The target is 4a-hydroxytetrahydrobiopterin dehydratase from bacteria.

Target sequence: MEPWQETKNGLVKVFKLRNFLKAIDFVNDVAKIAEAQKHHPDILLHSYNQVKITSITHEEGEITCKDYDLAKEIDLLLQK

Starting antibody, heavy then light variable domain, each numbered sequentially along its own chain: VH: EVKLLESGPGLVQPSQTLSLTCTVSGFSVSRKYMSWVRQPPGKGLEWIAAIWKDGDLYYNSALKSRLSINRDTSKSQVFLKMNSLQTEDTAIYFCTRMADSSSITYWGPGTMVTVSS VL: DIQMTQSPPSLSASLGDKVTITCQASQDIGSRLAWYQQKPGKAPRQLIRYASFASLGTPSRFSGSGSGRDFSFSISNVASEDIASYYCLQGYNLFTFGAGTKLEIK

The two are predicted to dock like this:
Amino acid sequence: MEPWQETKNGLVKVFKLRNFLKAIDFVNDVAKIAEAQKHHPDILLHSYNQVKITSITHEEGEITCKDYDLAKEIDLLLQK
Amino acid sequence: EVKLLESGPGLVQPSQTLSLTCTVSGFSVSRKYMSWVRQPPGKGLEWIAAIWKDGDLYYNSALKSRLSINRDTSKSQVFLKMNSLQTEDTAIYFCTRMADSSSITYWGPGTMVTVSS
Amino acid sequence: DIQMTQSPPSLSASLGDKVTITCQASQDIGSRLAWYQQKPGKAPRQLIRYASFASLGTPSRFSGSGSGRDFSFSISNVASEDIASYYCLQGYNLFTFGAGTKLEIK
Repeated sequence: MEPWQETKNGLVKVFKLRNFLKAIDFVNDVAKIAEAQKHHPDILLHSYNQVKITSITHEEGEITCKDYDLAKEIDLLLQK
Repeated sequence: EVKLLESGPGLVQPSQTLSLTCTVSGFSVSRKYMSWVRQPPGKGLEWIAAIWKDGDLYYNSALKSRLSINRDTSKSQVFLKMNSLQTEDTAIYFCTRMADSSSITYWGPGTMVTVSS
Repeated sequence: DIQMTQSPPSLSASLGDKVTITCQASQDIGSRLAWYQQKPGKAPRQLIRYASFASLGTPSRFSGSGSGRDFSFSISNVASEDIASYYCLQGYNLFTFGAGTKLEIK
């Protein structure tokens, strides 16, 4: 599993889930974290079981601590 | 493109006041966090002062009594003044920009200040 | 004030080695720790942000880890272009740099 990558468009990671339904479950779990933190990433489910998460702080136009905090919580979802 | 450029006097005598200017482009100084970092020759990095986007000022506690930071948004400039210079203040002075993640993301090339008789 | 203790002050490595530099904070700073590379005569360059996130353009052989008070920075497969001084920076309460580590290649 690749680490989060800083890009000009934000902090990015692709998660590969077991199947389509598990990918949907993951998307919903990410949505719960985003609502709790009041900070929302872009979420793209593609290629059957892959979820691409992109997070940037739009009001700053750059990656901030809000994005890193979100990324850490999302990673915890897969640690059971 | 984000650019930062320092300018200053080069050589200054002890007890005088240092005045440094950082001219920026590619962003507004009132929307970002700006700071100054210095490095004496052959020594490490030392953060010295910052101005937050909301105008709040912060100083290294060891130097605070001699420092003043401010900005002029219309000129895209950040300023540093340091009173009562001593030879130990000889250093390269860097203008920097920070993200609110509490780290320095952009550095100017630095300007050398020598404090000597 | 938060103090940062960086070790070692200098390192000598062979090409291809893995090297590790540490920083210890005087209090819990969460993950608000960054790592910088400074080549002679140049401004520092941020390599690692928020303890473990590689900044844009950072080669994959550079990595960071840790949280709380103990942090590590590693270079795998050291190359000649890695000759530089390395600094940690806490950004939890204002800013404090570690004293730096000079890396030399033998």

All structures and outcomes here are computed, not measured, so experiments may show different binding.

## Variant 1: light S55R

Does light S55R make the binder stick better to the target? S55 sits in CDR-L2, where its small polar side chain only grazes target E6.

Prediction: Yes, binding improves, and this variant becomes the incumbent. R55 now lies against E6 and forms a salt bridge with it, while neighboring light L56 also settles against E6. Light R49 gives up its hydrogen bond to target Y68. The likely reason for the gain is charge: a positive arginine faces a negative glutamate.

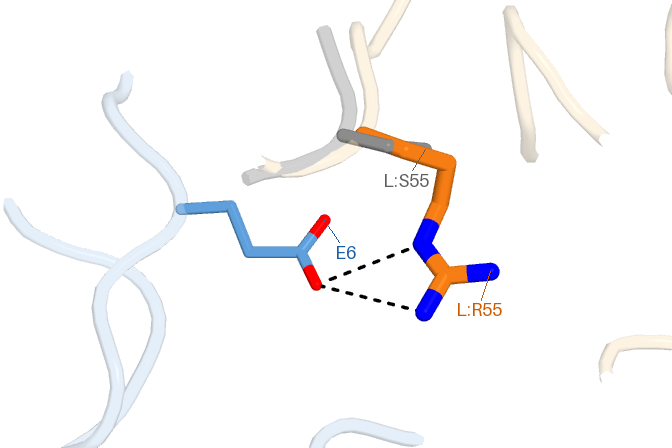
Close-up of light S55R beside target E6, with the old side chain in gray, the new one in orange and the target in blue. These views use one predicted model apiece and draw its polar contacts as dashes; the discussion ignores those that don't recur across predictions.

## Variant 2: heavy K53Y + heavy D100Y + light Y50V

If these three mutations were made together, would binding to the target suffer? Heavy K53 (CDR-H2) holds a salt bridge with target E60. Heavy D100 (CDR-H3) rests against T64 and C65 and hydrogen-bonds to the backbone of C65. Light Y50 (CDR-L2) covers Y68 and K72 and hydrogen-bonds to D69.

Prediction: Yes, binding suffers badly, and the incumbent stays. The model finds no reliable placement for the new side chains, so there are no new contacts to read. Losing the charges of K53 and D100 may contribute, but the three mutations cannot be separated here.

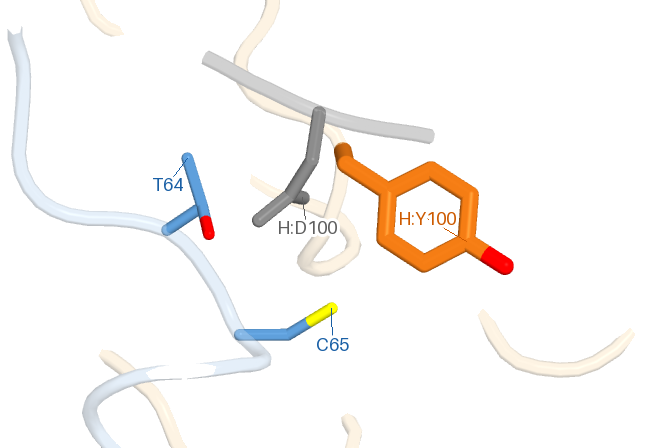
Close-up of heavy D100Y, with the variant laid onto the earlier design's pose, near target T64 and C65.

## Variant 3: heavy D56T + heavy S102T

Rank heavy D56T + heavy S102T against the incumbent: which binds the target more strongly? D56, in CDR-H2, has no steady contact with the target. S102, in CDR-H3, makes only slight contact with target C65.

Prediction: The variant ranks as the stronger binder and becomes the incumbent. T56 still has no steady partner, whereas T102 now sits firmly against C65. Threonine's extra methyl group probably supplies that added contact, though the pair was tested together and neither mutation can claim the gain.

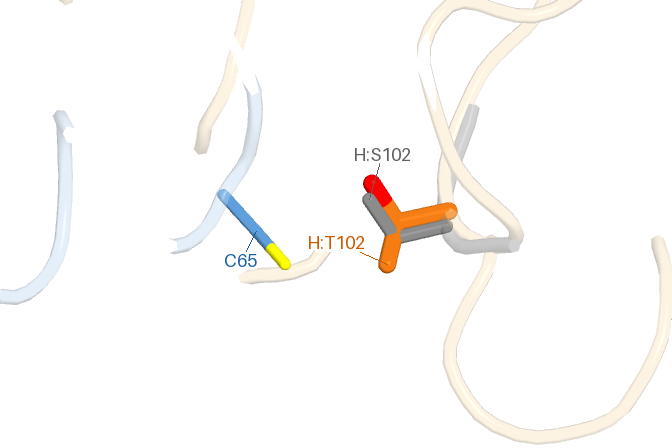
Close-up of heavy S102T beside target C65.

## Variant 4: light L56N

Does light L56N make the binder stick better to the target? L56 is in CDR-L2, next to R55. Its side chain lies against target E6, and its backbone hydrogen-bonds to the same residue.

Prediction: No, it makes binding worse, and the incumbent stays. N56 still lies against E6, but the backbone hydrogen bond is gone. That loss is the likeliest explanation the contacts offer.

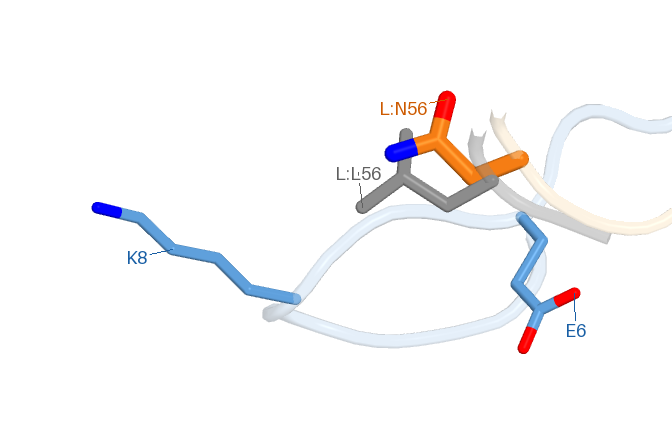
Close-up of light L56N, with target E6 and K8 drawn.

## Variant 5: heavy R31L + heavy R97K + light R55G

If these three mutations were made, would binding to the target suffer? Heavy R31 (CDR-H1) has only a faint contact with target E60 in the incumbent. Heavy R97 (CDR-H3) forms a salt bridge with E62, and light R55 (CDR-L2) forms one with E6.

Prediction: Yes, binding suffers badly, and the incumbent stays. L31 touches E60 as faintly as before, and K97 keeps the salt bridge with E62. G55 has no side chain to reach E6, so that salt bridge disappears. This is the clearest change in contacts, but with three mutations at once the blame stays uncertain.

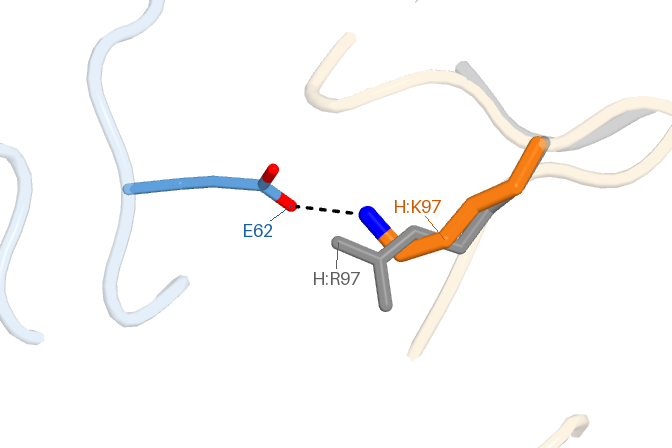
Close-up of heavy R97K beside target E62.

## Variant 6: light R55A

Rank light R55A against the incumbent: which binds the target more strongly? This mutation stands alone, at the CDR-L2 arginine that contacts target E6 and forms a salt bridge with it.

Prediction: The incumbent ranks as far stronger and stays. A55 hardly reaches E6, and light L56 loses its backbone hydrogen bond to that residue. Light R49 picks up a salt bridge with E6, yet this does not rescue the variant. Alanine is small and uncharged, so it probably cannot replace what arginine does here.

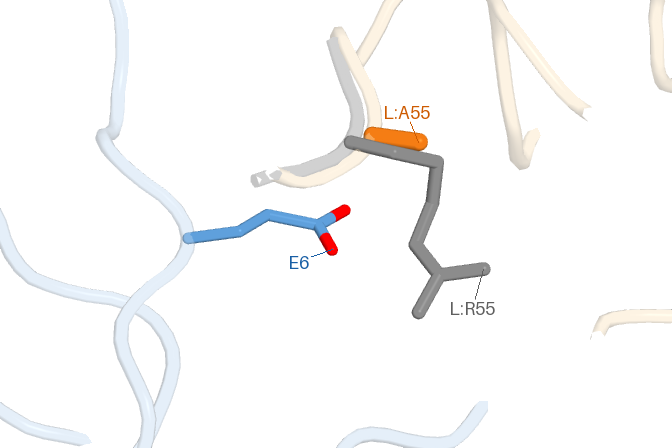
Close-up of light R55A beside target E6.

## Variant 7: heavy T105D + light Y50L + light L56M

Do these three mutations make the binder stick better to the target? Heavy T105, late in CDR-H3, has no steady target contact. Light Y50 covers target Y68 and K72 and hydrogen-bonds to D69. Light L56 contacts E6 through its side chain and a backbone hydrogen bond.

Prediction: No, binding becomes far worse, and the incumbent stays. The model gives no dependable pose for any of the three new residues. Leucine cannot make tyrosine's side-chain hydrogen bond to D69, which may matter, but the contacts cannot divide the loss among the mutations.

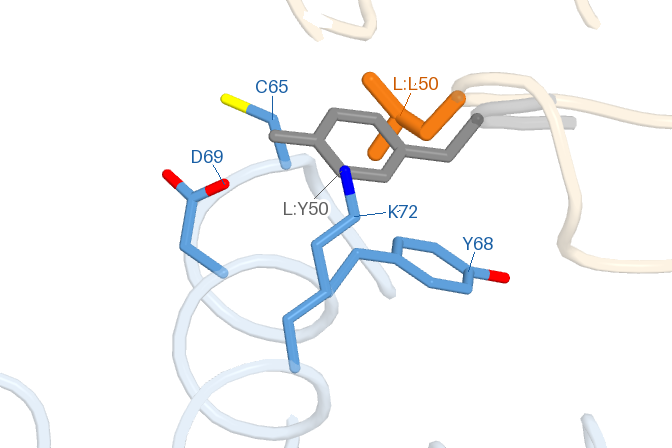
Close-up of light Y50L, with target C65, Y68, D69 and K72 drawn.

## Variant 8: heavy A99P

If heavy A99P were made, would binding to the target suffer? A99 is in CDR-H3, beside D100, and its small side chain makes only slight contact with target E62, I63 and T64.

Prediction: No, binding improves, and this variant becomes the incumbent. P99 now rests squarely against E62. Proline's larger nonpolar surface is a plausible source of the gain.

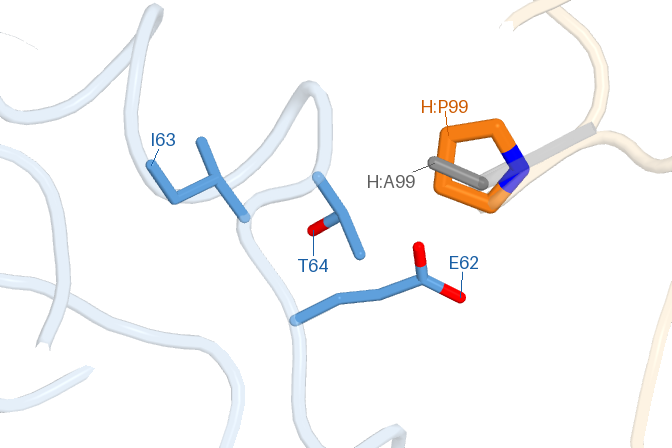
Close-up of heavy A99P, with target E62, I63 and T64 drawn.

## Variant 9: light F53I

Rank light F53I against the incumbent: which binds the target more strongly? F53, in CDR-L2, lies against a broad patch of the target: W4, L11, Y68, A71 and K72.

Prediction: The incumbent ranks as the stronger binder and stays. I53 keeps contact with L11 and Y68 but loses W4, A71 and K72. Isoleucine is nonpolar too, but it is smaller and lacks an aromatic ring, so it probably covers too little of the patch.

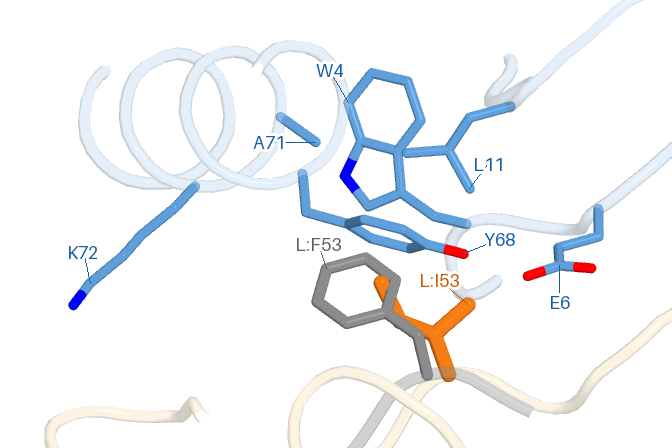
Close-up of light F53I, with target W4, E6, L11, Y68, A71 and K72 drawn.

## Variant 10: heavy L57T

Does heavy L57T make the binder stick better to the target? L57 is in CDR-H2 and has no steady contact with the target.

Prediction: No, binding stays roughly where it was, and the incumbent is kept. T57 has no steady contact either. Trading a nonpolar side chain for a polar one probably matters little where neither meets the target.

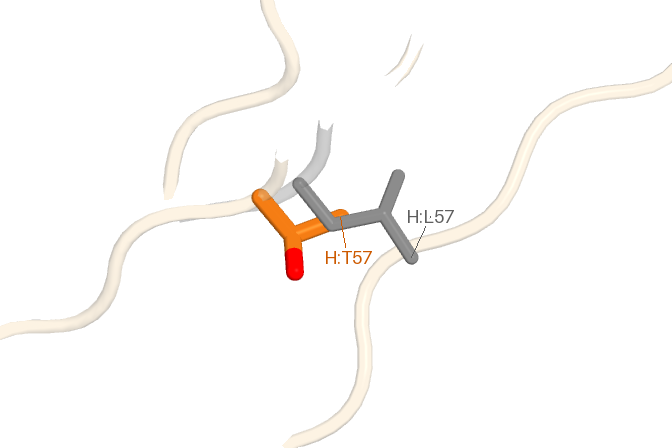
Close-up of heavy L57T, where no target residue is close enough to be drawn.

## Variant 11: heavy D100N + light R55I + light L56V

If these three mutations were made, would binding to the target suffer? Heavy D100 touches target T64 and C65 and hydrogen-bonds to the backbone of C65. Light R55 and L56 both engage E6, the first by a salt bridge and the second by a backbone hydrogen bond.

Prediction: Yes, binding suffers badly, and the incumbent stays. No trustworthy pose emerges for the new residues. Isoleucine cannot form arginine's salt bridge with E6, a likely part of the problem, but the shares of N100 and V56 remain unknown.

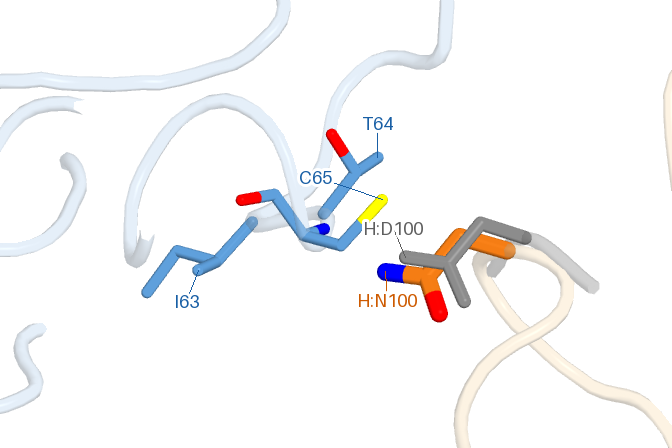
Close-up of heavy D100N, with the variant laid onto the earlier design's pose, near target I63, T64 and C65.

## Variant 12: heavy P99L + heavy D100G + light Y50R

Rank this triple variant against the incumbent: which binds the target more strongly? Heavy P99 rests against target E62. Heavy D100 contacts T64 and C65, with a hydrogen bond to the C65 backbone. Light Y50 covers Y68 and K72 and hydrogen-bonds to D69.

Prediction: The incumbent ranks as far stronger and stays. The new residues have no well-defined placement in the model. Glycine has no side chain to replace D100's contacts, which may explain part of the loss, but the mutations are not tested separately.

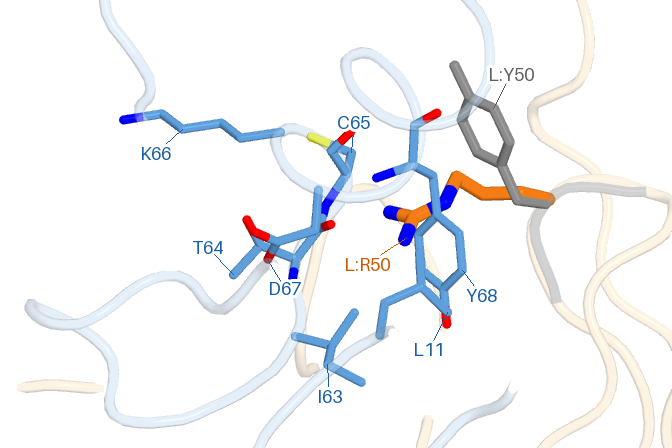
Close-up of light Y50R, with the variant laid onto the earlier design's pose, near target L11, I63, T64, C65, K66, D67 and Y68.

## Variant 13: heavy T105S + light R49V + light Y50G

Do these three mutations make the binder stick better to the target? Heavy T105 has no steady target contact. Light R49, a framework residue, lies against target Y68 and hydrogen-bonds to the backbone of I63. Light Y50 covers Y68 and K72 and hydrogen-bonds to D69.

Prediction: Yes, binding improves, and this variant becomes the incumbent. S105 still has no steady contact. V49 stays against Y68 but loses the bond to I63. G50 gives up tyrosine's contacts and makes a backbone hydrogen bond to K72, which light S31 now also touches. More contacts seem lost than gained, so they do not clearly explain the result, and no single mutation earns the credit.

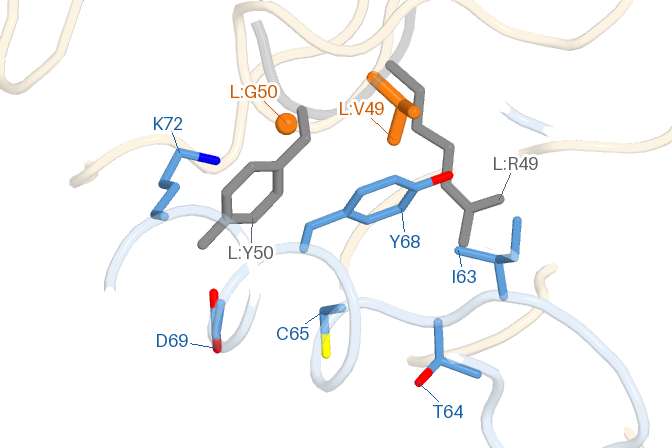
Close-up of light R49V and light Y50G, with target I63, T64, C65, Y68, D69 and K72 drawn.

## Variant 14: heavy D100V

If heavy D100V were made, would binding to the target suffer? Here D100 changes alone. It rests against target T64 and C65 and hydrogen-bonds to the C65 backbone.

Prediction: Yes, binding suffers badly, and the incumbent stays. V100 still touches T64, but both contacts with C65 are gone. Valine's nonpolar side chain cannot make the hydrogen bond, which probably accounts for much of the loss.

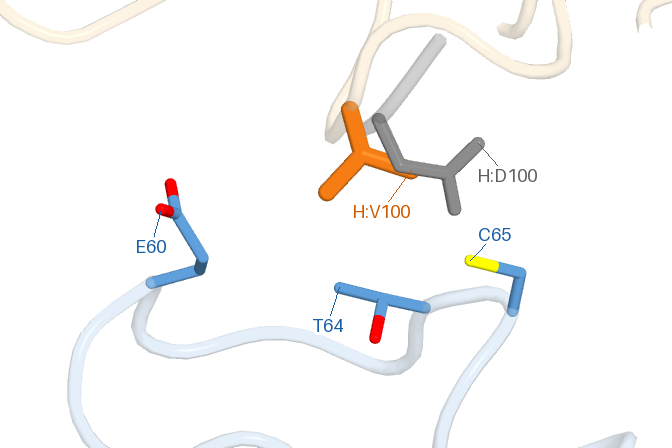
Close-up of heavy D100V, with target E60, T64 and C65 drawn.

## Variant 15: light V49W

Rank light V49W against the incumbent: which binds the target more strongly? V49 is the framework residue that lies against target Y68.

Prediction: The incumbent ranks as the stronger binder and stays. W49 reaches both I63 and Y68, light R32 now touches C65, and light S31 exchanges its packing against K72 for a hydrogen bond. These contacts do not explain the decline. Tryptophan's bulk may carry a cost they do not show.

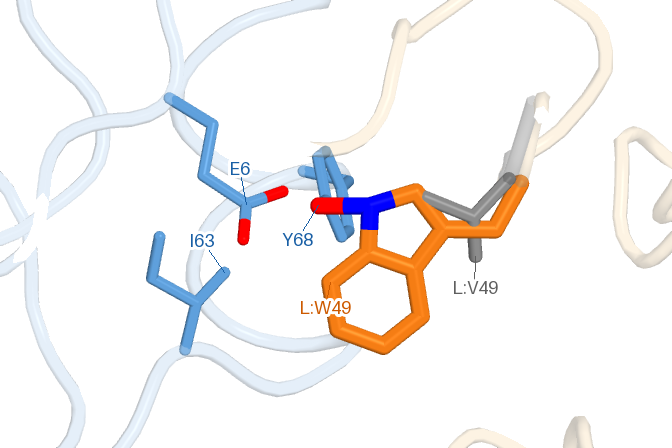
Close-up of light V49W, with target E6, I63 and Y68 drawn.

## Variant 16: light A54K

Does light A54K make the binder stick better to the target? A54, in CDR-L2 between F53 and R55, has only a marginal contact with target E6.

Prediction: No, binding stays roughly where it was, and the incumbent is kept. K54 is just as marginal. Its positive charge could suit E6, but the model shows no salt bridge, which probably explains the lack of gain.

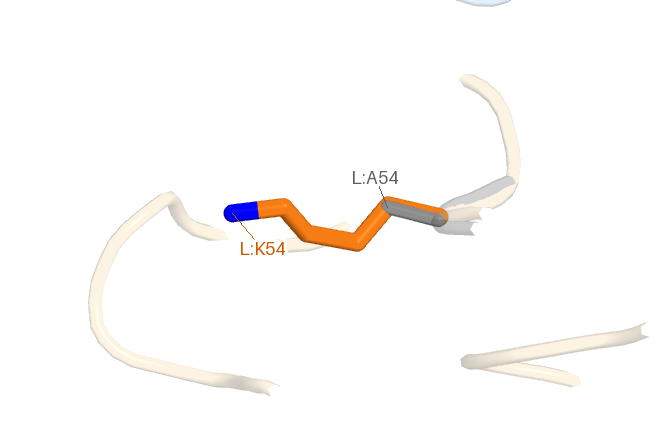
Close-up of light A54K, where no target residue is close enough to be drawn.

## Variant 17: light F53E

If light F53E were made, would binding to the target suffer? F53 still spans target W4, L11, Y68, A71 and K72.

Prediction: Yes, binding suffers badly, and the incumbent stays. E53 has no reliable pose. A negative, nonaromatic side chain is probably a poor match for this largely nonpolar patch, even with K72 at its edge.

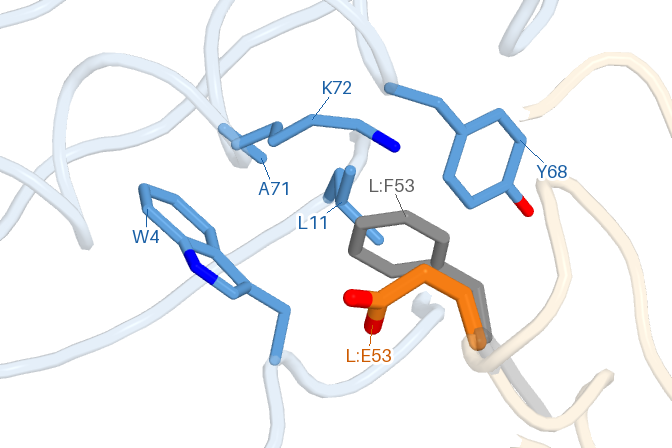
Close-up of light F53E, with target W4, L11, Y68, A71 and K72 drawn.

## The best design

The overall best is variant 13, predicted to bind far more strongly than the start. It combines heavy D56T, A99P, S102T and T105S with light R49V, Y50G and S55R.

Final sequence, heavy then light: VH: EVKLLESGPGLVQPSQTLSLTCTVSGFSVSRKYMSWVRQPPGKGLEWIAAIWKDGTLYYNSALKSRLSINRDTSKSQVFLKMNSLQTEDTAIYFCTRMPDSTSISYWGPGTMVTVSS VL: DIQMTQSPPSLSASLGDKVTITCQASQDIGSRLAWYQQKPGKAPRQLIVGASFARLGTPSRFSGSGSGRDFSFSISNVASEDIASYYCLQGYNLFTFGAGTKLEIK

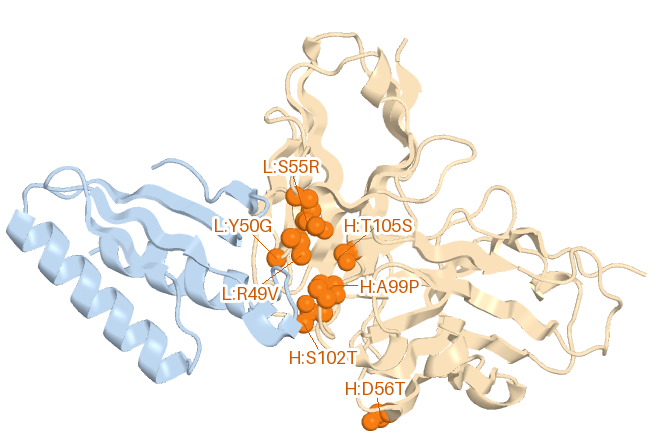
The whole final complex, with the target in pale blue, the binder in pale orange and the side chains that differ from the start as orange spheres.

## What this target wants from a binder

The predictions favor a positive side chain at light 55 to pair with target E6: arginine helps, and alanine alone costs a great deal. Beside it, light L56 is best kept, since asparagine weakens predicted binding. Light 53 calls for a large aromatic side chain against W4, L11, Y68, A71 and K72; isoleucine is worse and glutamate far worse.

On the heavy chain, D100 looks essential for its bond to the C65 backbone. Valine alone is very costly, and tyrosine, asparagine and glycine appear only in combinations that fail. Proline at 99 is favored, and threonine at 102 may help, though it arrived alongside D56T. Heavy K32, K53 and R97 form salt bridges with the acidic stretch E60 and E62, so positive charge seems suited there, but no mutation tests these positions alone.

Light 49 and 50 are less settled. Valine and glycine arrive together in a better design, so the original arginine and tyrosine are not indispensable, but tryptophan at 49 is unfavorable. Above all, avoid removing the charges at light R55 and heavy D100, and expect little from positions that do not meet the target, such as heavy 57.